# A minibinder for an EfeO-type cupredoxin-like domain

Our target is an EfeO-type cupredoxin-like domain-containing protein from Pseudomonadota.

Here is its sequence: MFKTLAPCVMLVLLAACGKQGAAPAAVATAPAIPVVNVGVNDEACEPMQLTVKRGKTQFLIKNNSARAVEWEILKGVYVVEERENIAPGFSQKLTAKLEPGKYEMTCGLLSNPHGVLIVE

And here is the starting minibinder: SELESLMQEAEELQQDIQEQAAENRRAEAAQAAAAGGPSPAQAARNRRLRRMMRQRQRFLEFFETKEREMLASGSGSPEELAEIRRILRLLRQ

A model of the two together, with the target as the first chain:
Amino acid sequence: MFKTLAPCVMLVLLAACGKQGAAPAAVATAPAIPVVNVGVNDEACEPMQLTVKRGKTQFLIKNNSARAVEWEILKGVYVVEERENIAPGFSQKLTAKLEPGKYEMTCGLLSNPHGVLIVE
Amino acid sequence: SELESLMQEAEELQQDIQEQAAENRRAEAAQAAAAGGPSPAQAARNRRLRRMMRQRQRFLEFFETKEREMLASGSGSPEELAEIRRILRLLRQ
């Protein structure tokens, strides 16, 4: 069994606060997880390109087609996150925590073509 | 290379699919002799095979896209193109 040594605490104890006595009130509340809408119709995603920030994003995936669809976030040949069996006219939520990079998303009734998901 | 590693993964996946499919056929034949529908174990094996075949489809789409890009741009070495075509033939068996 590998040693999960007491993880090296980031020694860099960030003087993450108090630089100029800035009031913390502007940052006191944790920001809500960003919400992004994406539709899947018979032939495509709506839109075919999304850009989101690194970290958690909640995708609201609406099926705008007449058949059940799935929606997948892909990195190369690997599925990162997915929702299956989204009924026609319905939406499903998917919260994904993503690292920066270029991903694809499946679109259309045959999971093709792929859309682009850029994470910054 | 990353491409070479993906080709090796695709080769291993194709072998695993063939082995799992053969195992599923043997198990189904044994269960048919016992009369009855698929057991929970058979259903689980069938789901596993379907997931593997879906992954094979993702490799097919990836390498087909690579082939198209190389042909359209003229990029990539003849050796790389030949290897991509070899793996596509393997996955289509």

Every structure and binding outcome we discuss is a computed prediction, with no experiment behind it.

## The second helix, opposite target Glu72 and Val77

Grafting Arg58 to Lys, Phe59 to Tyr and Glu61 to Leu onto the starting design, our baseline, loosens its predicted grip. In the baseline, binder Arg58 forms a salt bridge with target Glu72 and rests against Val79. Phe59 leans on target Val77, and Glu61 just grazes target His114. The variant cannot be placed on the target with confidence, so we have no new contacts to compare.

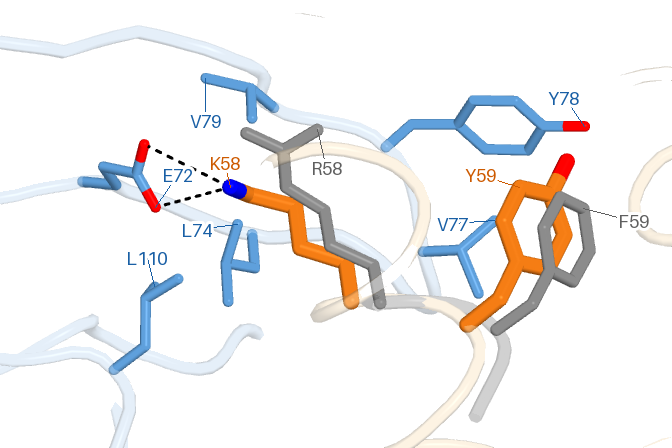
Arg58 to Lys and Phe59 to Tyr, with old side chains in gray, new ones in orange, and target residues including Glu72, Val77 and Val79 in blue. Dashes in these pictures mark polar contacts in a single prediction; a bond that most other predictions lack is treated as absent in the text.

Next, the binder is changed by Arg58 to Lys and Phe62 to Leu. What follows for predicted binding is impairment. Binder Phe62 also lies against target Val77, and leucine offers less surface there. Lysine keeps the charge at 58 but lacks arginine's flat, forked tip, which suits a carboxylate. Either loss could explain why no reliable complex emerges.

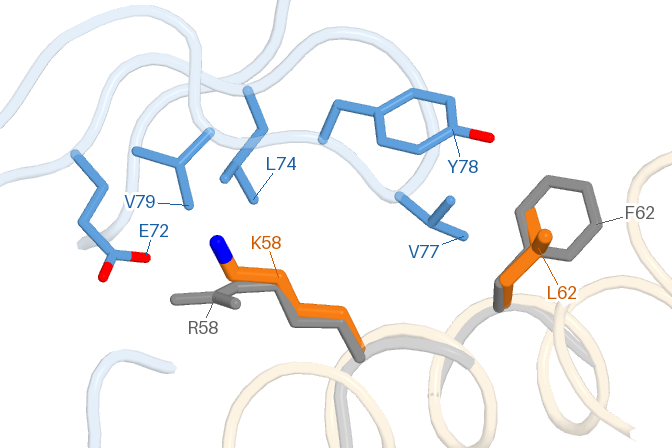
Arg58 to Lys and Phe62 to Leu, laid onto the baseline pose near target Glu72 and Val77.

Swapping in Arg58 to Met and Phe59 to Tyr is expected to leave a weaker binder. Methionine might still cover target Val79, but it cannot form a salt bridge with Glu72, and tyrosine brings a hydroxyl to a hydrophobic contact. That is inference, because the variant's position is uncertain.

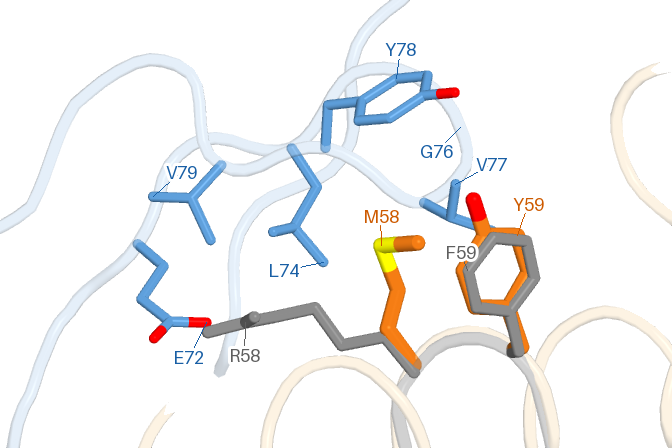
Arg58 to Met and Phe59 to Tyr, overlaid on the baseline pose beside target Glu72, Val77 and Val79.

Putting Leu6 to Val and Arg58 to Lys onto the baseline loosens its modelled hold. Leu6, on the binder's first helix, only brushes target Val77 and Tyr78. Both interface phenylalanines remain, yet the variant finds no convincing placement. Suspicion falls on the lysine, although we never see it alone.

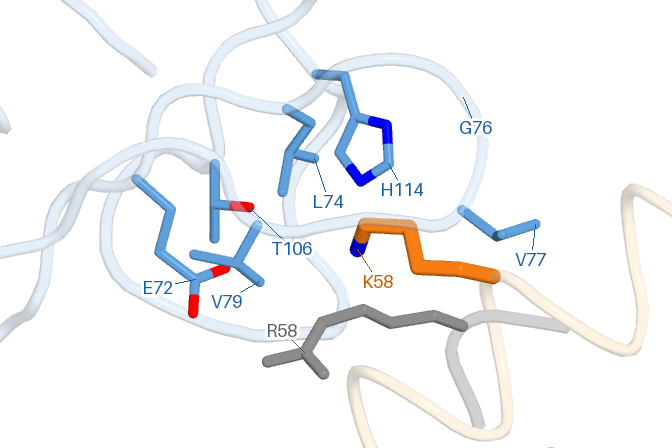
Arg58 to Lys among target residues including Glu72, Leu74 and Val79.

Now the binder takes Leu13 to Pro, Asn24 to Glu and Gln55 to Glu, and predicted binding suffers. Binder Gln55 hydrogen-bonds to the backbone of target Val77, and glutamate lacks its amide donor. Positions 13 and 24 have no lasting target contact, but proline could disrupt the first helix. Without a trustworthy complex, both explanations stay open.

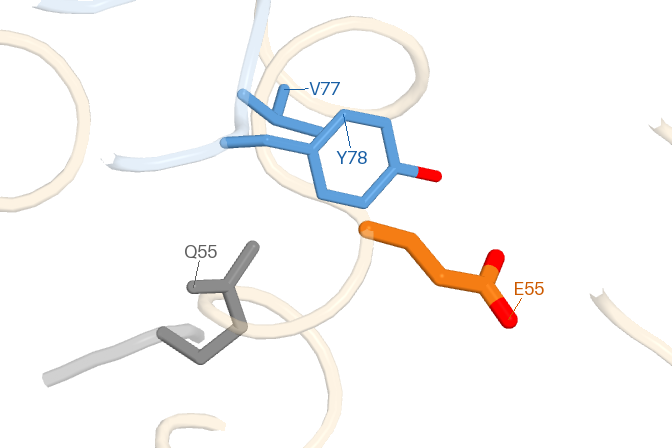
Gln55 to Glu, superimposed on the baseline pose next to target Val77 and Tyr78.

Swapping in Glu9 to Trp, Phe59 to Ile and Phe62 to Leu gives a binder computed to be weaker. Binder Glu9 hydrogen-bonds to target Tyr78, and tryptophan cannot accept that bond as a carboxylate does. Both aromatic rings beside target Val77 disappear too, and no dependable binding mode remains.

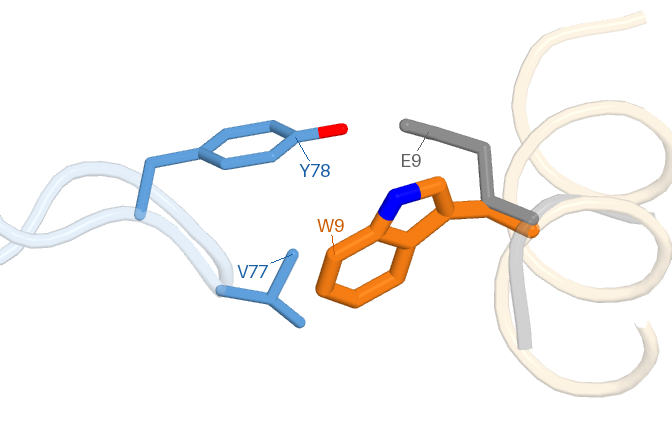
Glu9 to Trp, placed on the baseline pose by target Val77 and Tyr78.

Grafting on Gln55 to Met and Arg58 to Val slackens the predicted grip. These hydrophobic side chains can reproduce neither the bond to the target's Val77 backbone nor the salt bridge to its Glu72. The pose is unresolved, which suggests that greasy surface is a poor replacement for this polar pair.

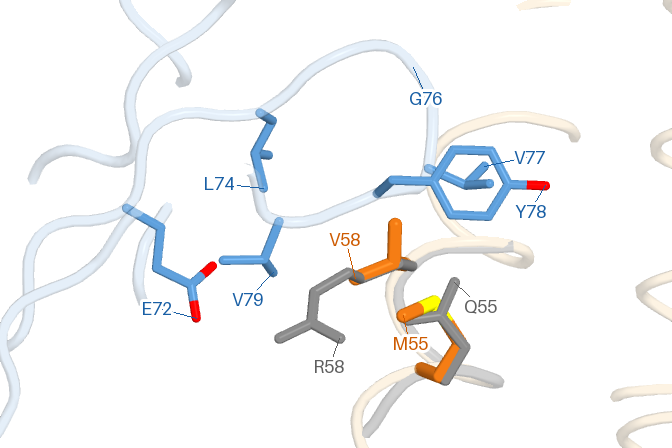
Arg58 to Val and Gln55 to Met, laid onto the baseline pose near target Glu72, Val77 and Val79.

The binder is changed by Leu6 to Phe, Arg54 to Ala and Arg58 to Pro, and the computed result is impaired binding. Binder Arg54 normally pairs with target Glu70 and Glu72, so this acidic patch loses both its arginine partners. Proline may also bend the second helix. With no credible complex, we cannot judge the larger residue at 6.

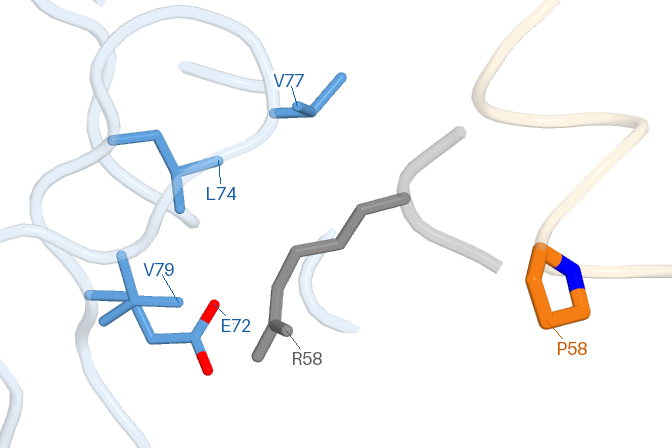
Arg58 to Pro, overlaid on the baseline pose with target Glu72, Leu74, Val77 and Val79.

## The supporting helices, and target Gly76 and His114

Our baseline is still the starting design. Swapping in Met7 to Leu and Ile17 to Val is predicted to make it a stronger binder. Neither position holds a target contact before or after, but binder Phe62 now reaches target Gly76 as well as Val77. Perhaps the helices settle differently, though the contacts do not tell us how. We carry both substitutions forward.

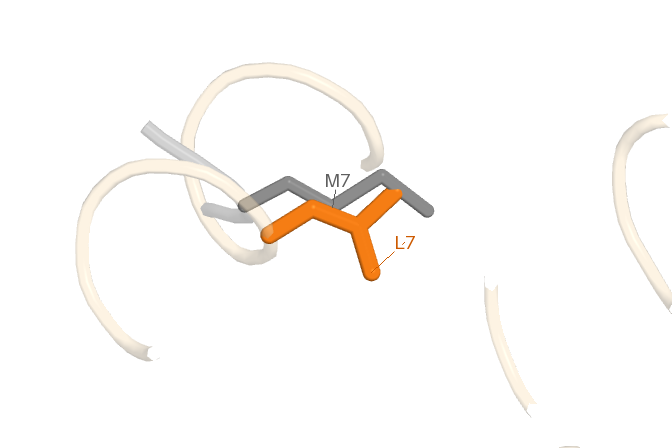
Met7 to Leu, with no target residue near enough to draw.

Grafting Glu9 to Arg, Leu49 to Met and Phe62 to Lys onto this new baseline greatly loosens its predicted grip. Binder Leu49 has no regular partner on the target, so the likelier causes are losing the carboxylate facing target Tyr78 and putting a charge where a ring covers Gly76 and Val77. The variant cannot be positioned reliably, and we set it aside.

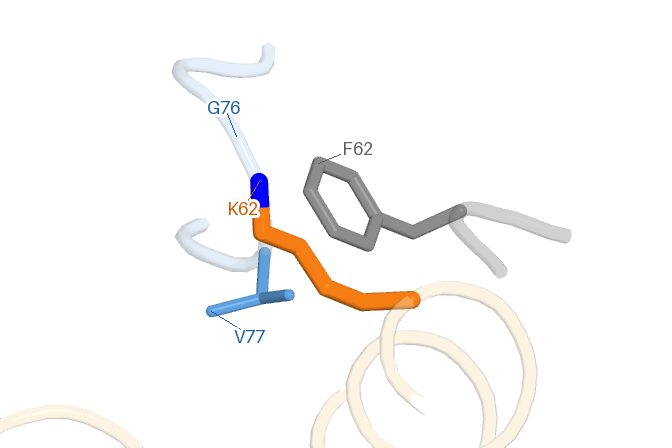
Phe62 to Lys beside target Gly76 and Val77.

The binder is next changed by Glu12 to Gln, Glu61 to His and Ile84 to Met. What follows is a large enhancement in predicted binding. In the current baseline, Glu61 already hydrogen-bonds to target His114 and rests against it, and histidine does the same. Positions 12 and 84 make no consistent target contact either way. The gains appear elsewhere, as binder Arg54 and Gln57 settle against target Leu110. Shedding negative charge may help against an acidic surface, but no single substitution can claim the credit. All three join the baseline.

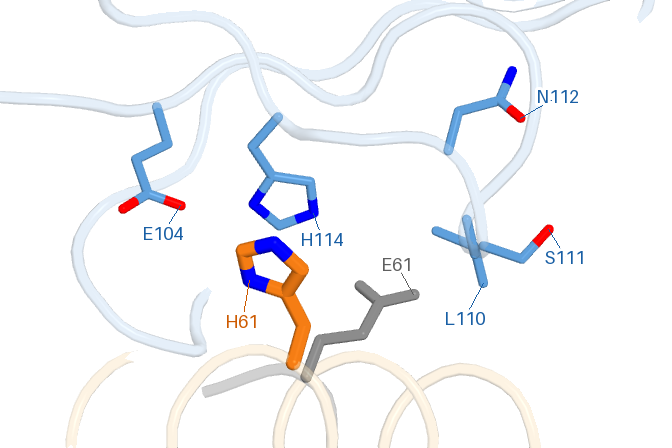
Glu61 to His, with target residues including Glu104, Leu110 and His114.

## Around target Val77, Leu110 and the glutamates

Swapping in Leu6 to Lys and Phe62 to Tyr leaves a weaker binder in the prediction. Binder Lys6 now lies against target Val77, which leucine only skims, and Tyr62 keeps the contacts with Gly76 and Val77. So the contacts do not explain the decline. Polar groups may simply be costly beside this hydrophobic spot.

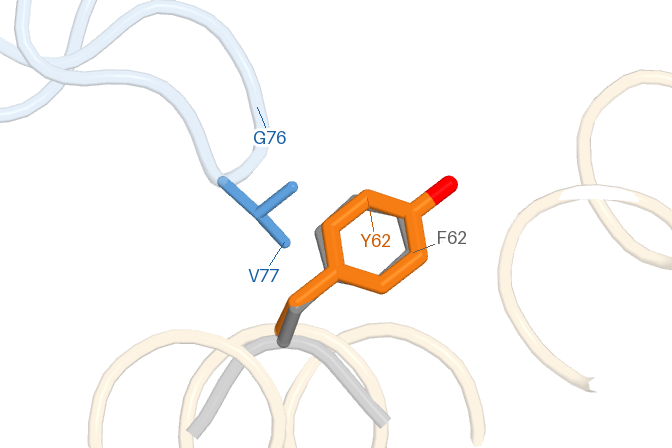
Phe62 to Tyr next to target Gly76 and Val77.

Adding Glu9 to Asp, Arg54 to Gly and Phe62 to Tyr to the same baseline loosens its modelled hold. Aspartate, one carbon shorter, loses the hydrogen bond to target Tyr78. Baseline Arg54 by now forms salt bridges with target Glu70, Glu72 and Glu84 and leans on Leu110, whereas glycine retains only a faint touch of Leu110. Tyr62 again preserves its contacts, but it appears in the previous variant too, so we cannot assume it is harmless.

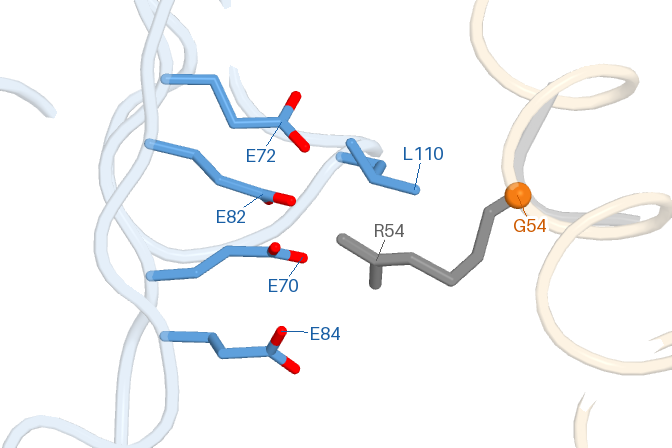
Arg54 to Gly, facing target Glu70, Glu72, Glu82, Glu84 and Leu110.

The binder receives Gln55 to Glu and Phe59 to Leu, and predicted binding is severely impaired. We lose any dependable pose, as we do in the earlier variants that replace Gln55. If its amide donates to the backbone carbonyl of target Val77, glutamate would turn attraction into repulsion. Leucine also shrinks the side chain covering that valine.

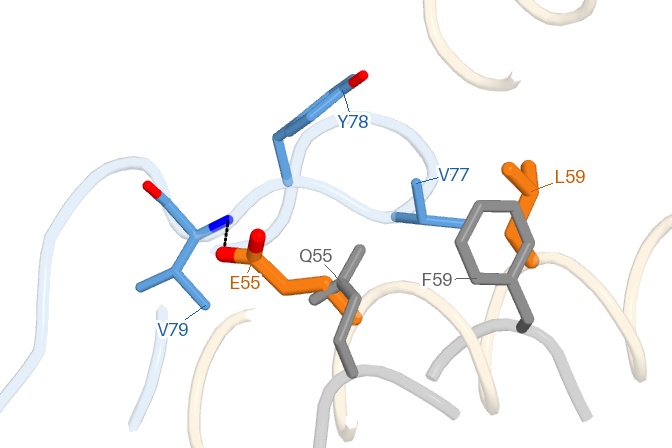
Gln55 to Glu and Phe59 to Leu near target Val77, Tyr78 and Val79.

Swapping in Arg50 to His and Phe59 to Leu is expected to weaken the binder. Position 50 has no persistent target contact in either form, and Leu59 still meets target Val77. Binder Phe62 loses target Gly76, while Arg54 gains a salt bridge to target Glu82. Notice that the same leucine now comes with a defined pose and a smaller setback. That points to Gln55 to Glu as the probable source of the previous variant's extra damage.

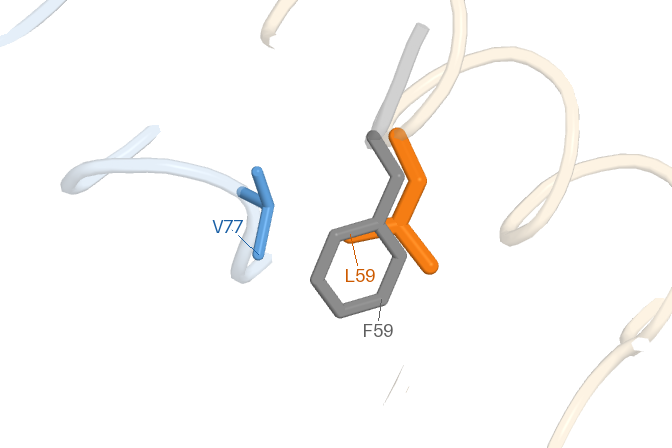
Phe59 to Leu beside target Val77.

Grafting Gln57 to His, Arg58 to Ile and His61 to Leu onto the baseline sharply loosens its computed grip. Binder His57 keeps the contact with target Leu110. Ile58 trades target Glu72 and Val79 for Val77 and Leu110, and Leu61 leaves target His114 for Leu110. Elsewhere, binder Arg51 picks up salt bridges to target Glu70 and Glu72, Leu6 meets target Tyr78, and Arg54 loses target Glu84. The new contacts apparently cannot repay the loss of well-placed polar ones, and the baseline stands.

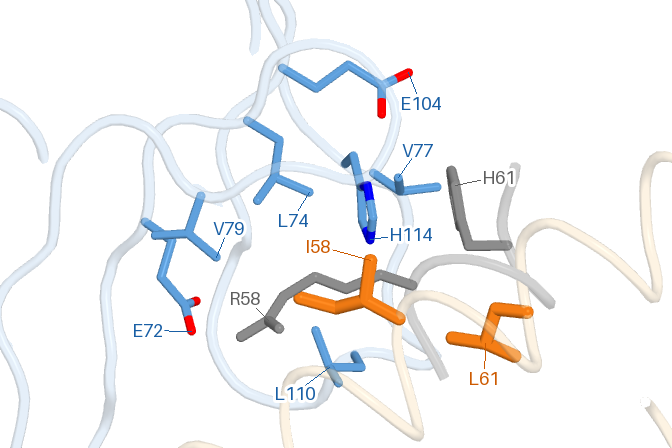
Arg58 to Ile and His61 to Leu among target residues including Glu72, Val77, Leu110 and His114.

## The interface as a whole

The best design carries Met7 to Leu, Glu12 to Gln, Ile17 to Val, Glu61 to His and Ile84 to Met. Its interface is confidently modelled, and it is predicted to bind far better than the start.

Here is its sequence: SELESLLQEAEQLQQDVQEQAAENRRAEAAQAAAAGGPSPAQAARNRRLRRMMRQRQRFLHFFETKEREMLASGSGSPEELAEMRRILRLLRQ

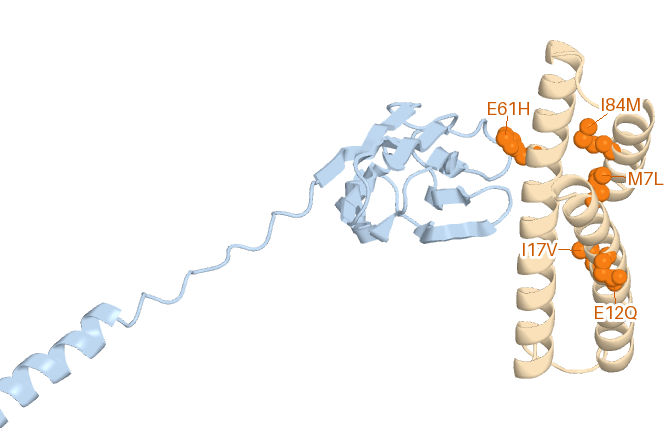
The final complex, with the target in pale blue, the binder in pale orange, and side chains that differ from the start as orange spheres.

So what does this target want? The predictions favor arginines at binder positions 54 and 58, facing the acidic patch around target Glu72 while resting on Leu110 and Val79, respectively. Around target Val77, they favor glutamine at 55 for the backbone hydrogen bond and phenylalanines at 59 and 62 for hydrophobic cover. Binder Glu9 has the reach to bond with target Tyr78, Gln57 lies against target Leu110, and His61 offers both a hydrogen bond and packing to target His114.

Because substitutions always arrive together, these individual preferences are inferences. Still, the predictions argue against trading polar anchors for hydrophobic side chains, putting an acid at 55, making the phenylalanines smaller or more polar, and placing proline or glycine within the helices. They favor keeping the central contacts intact while adjusting the edge of the interface and the helices behind it.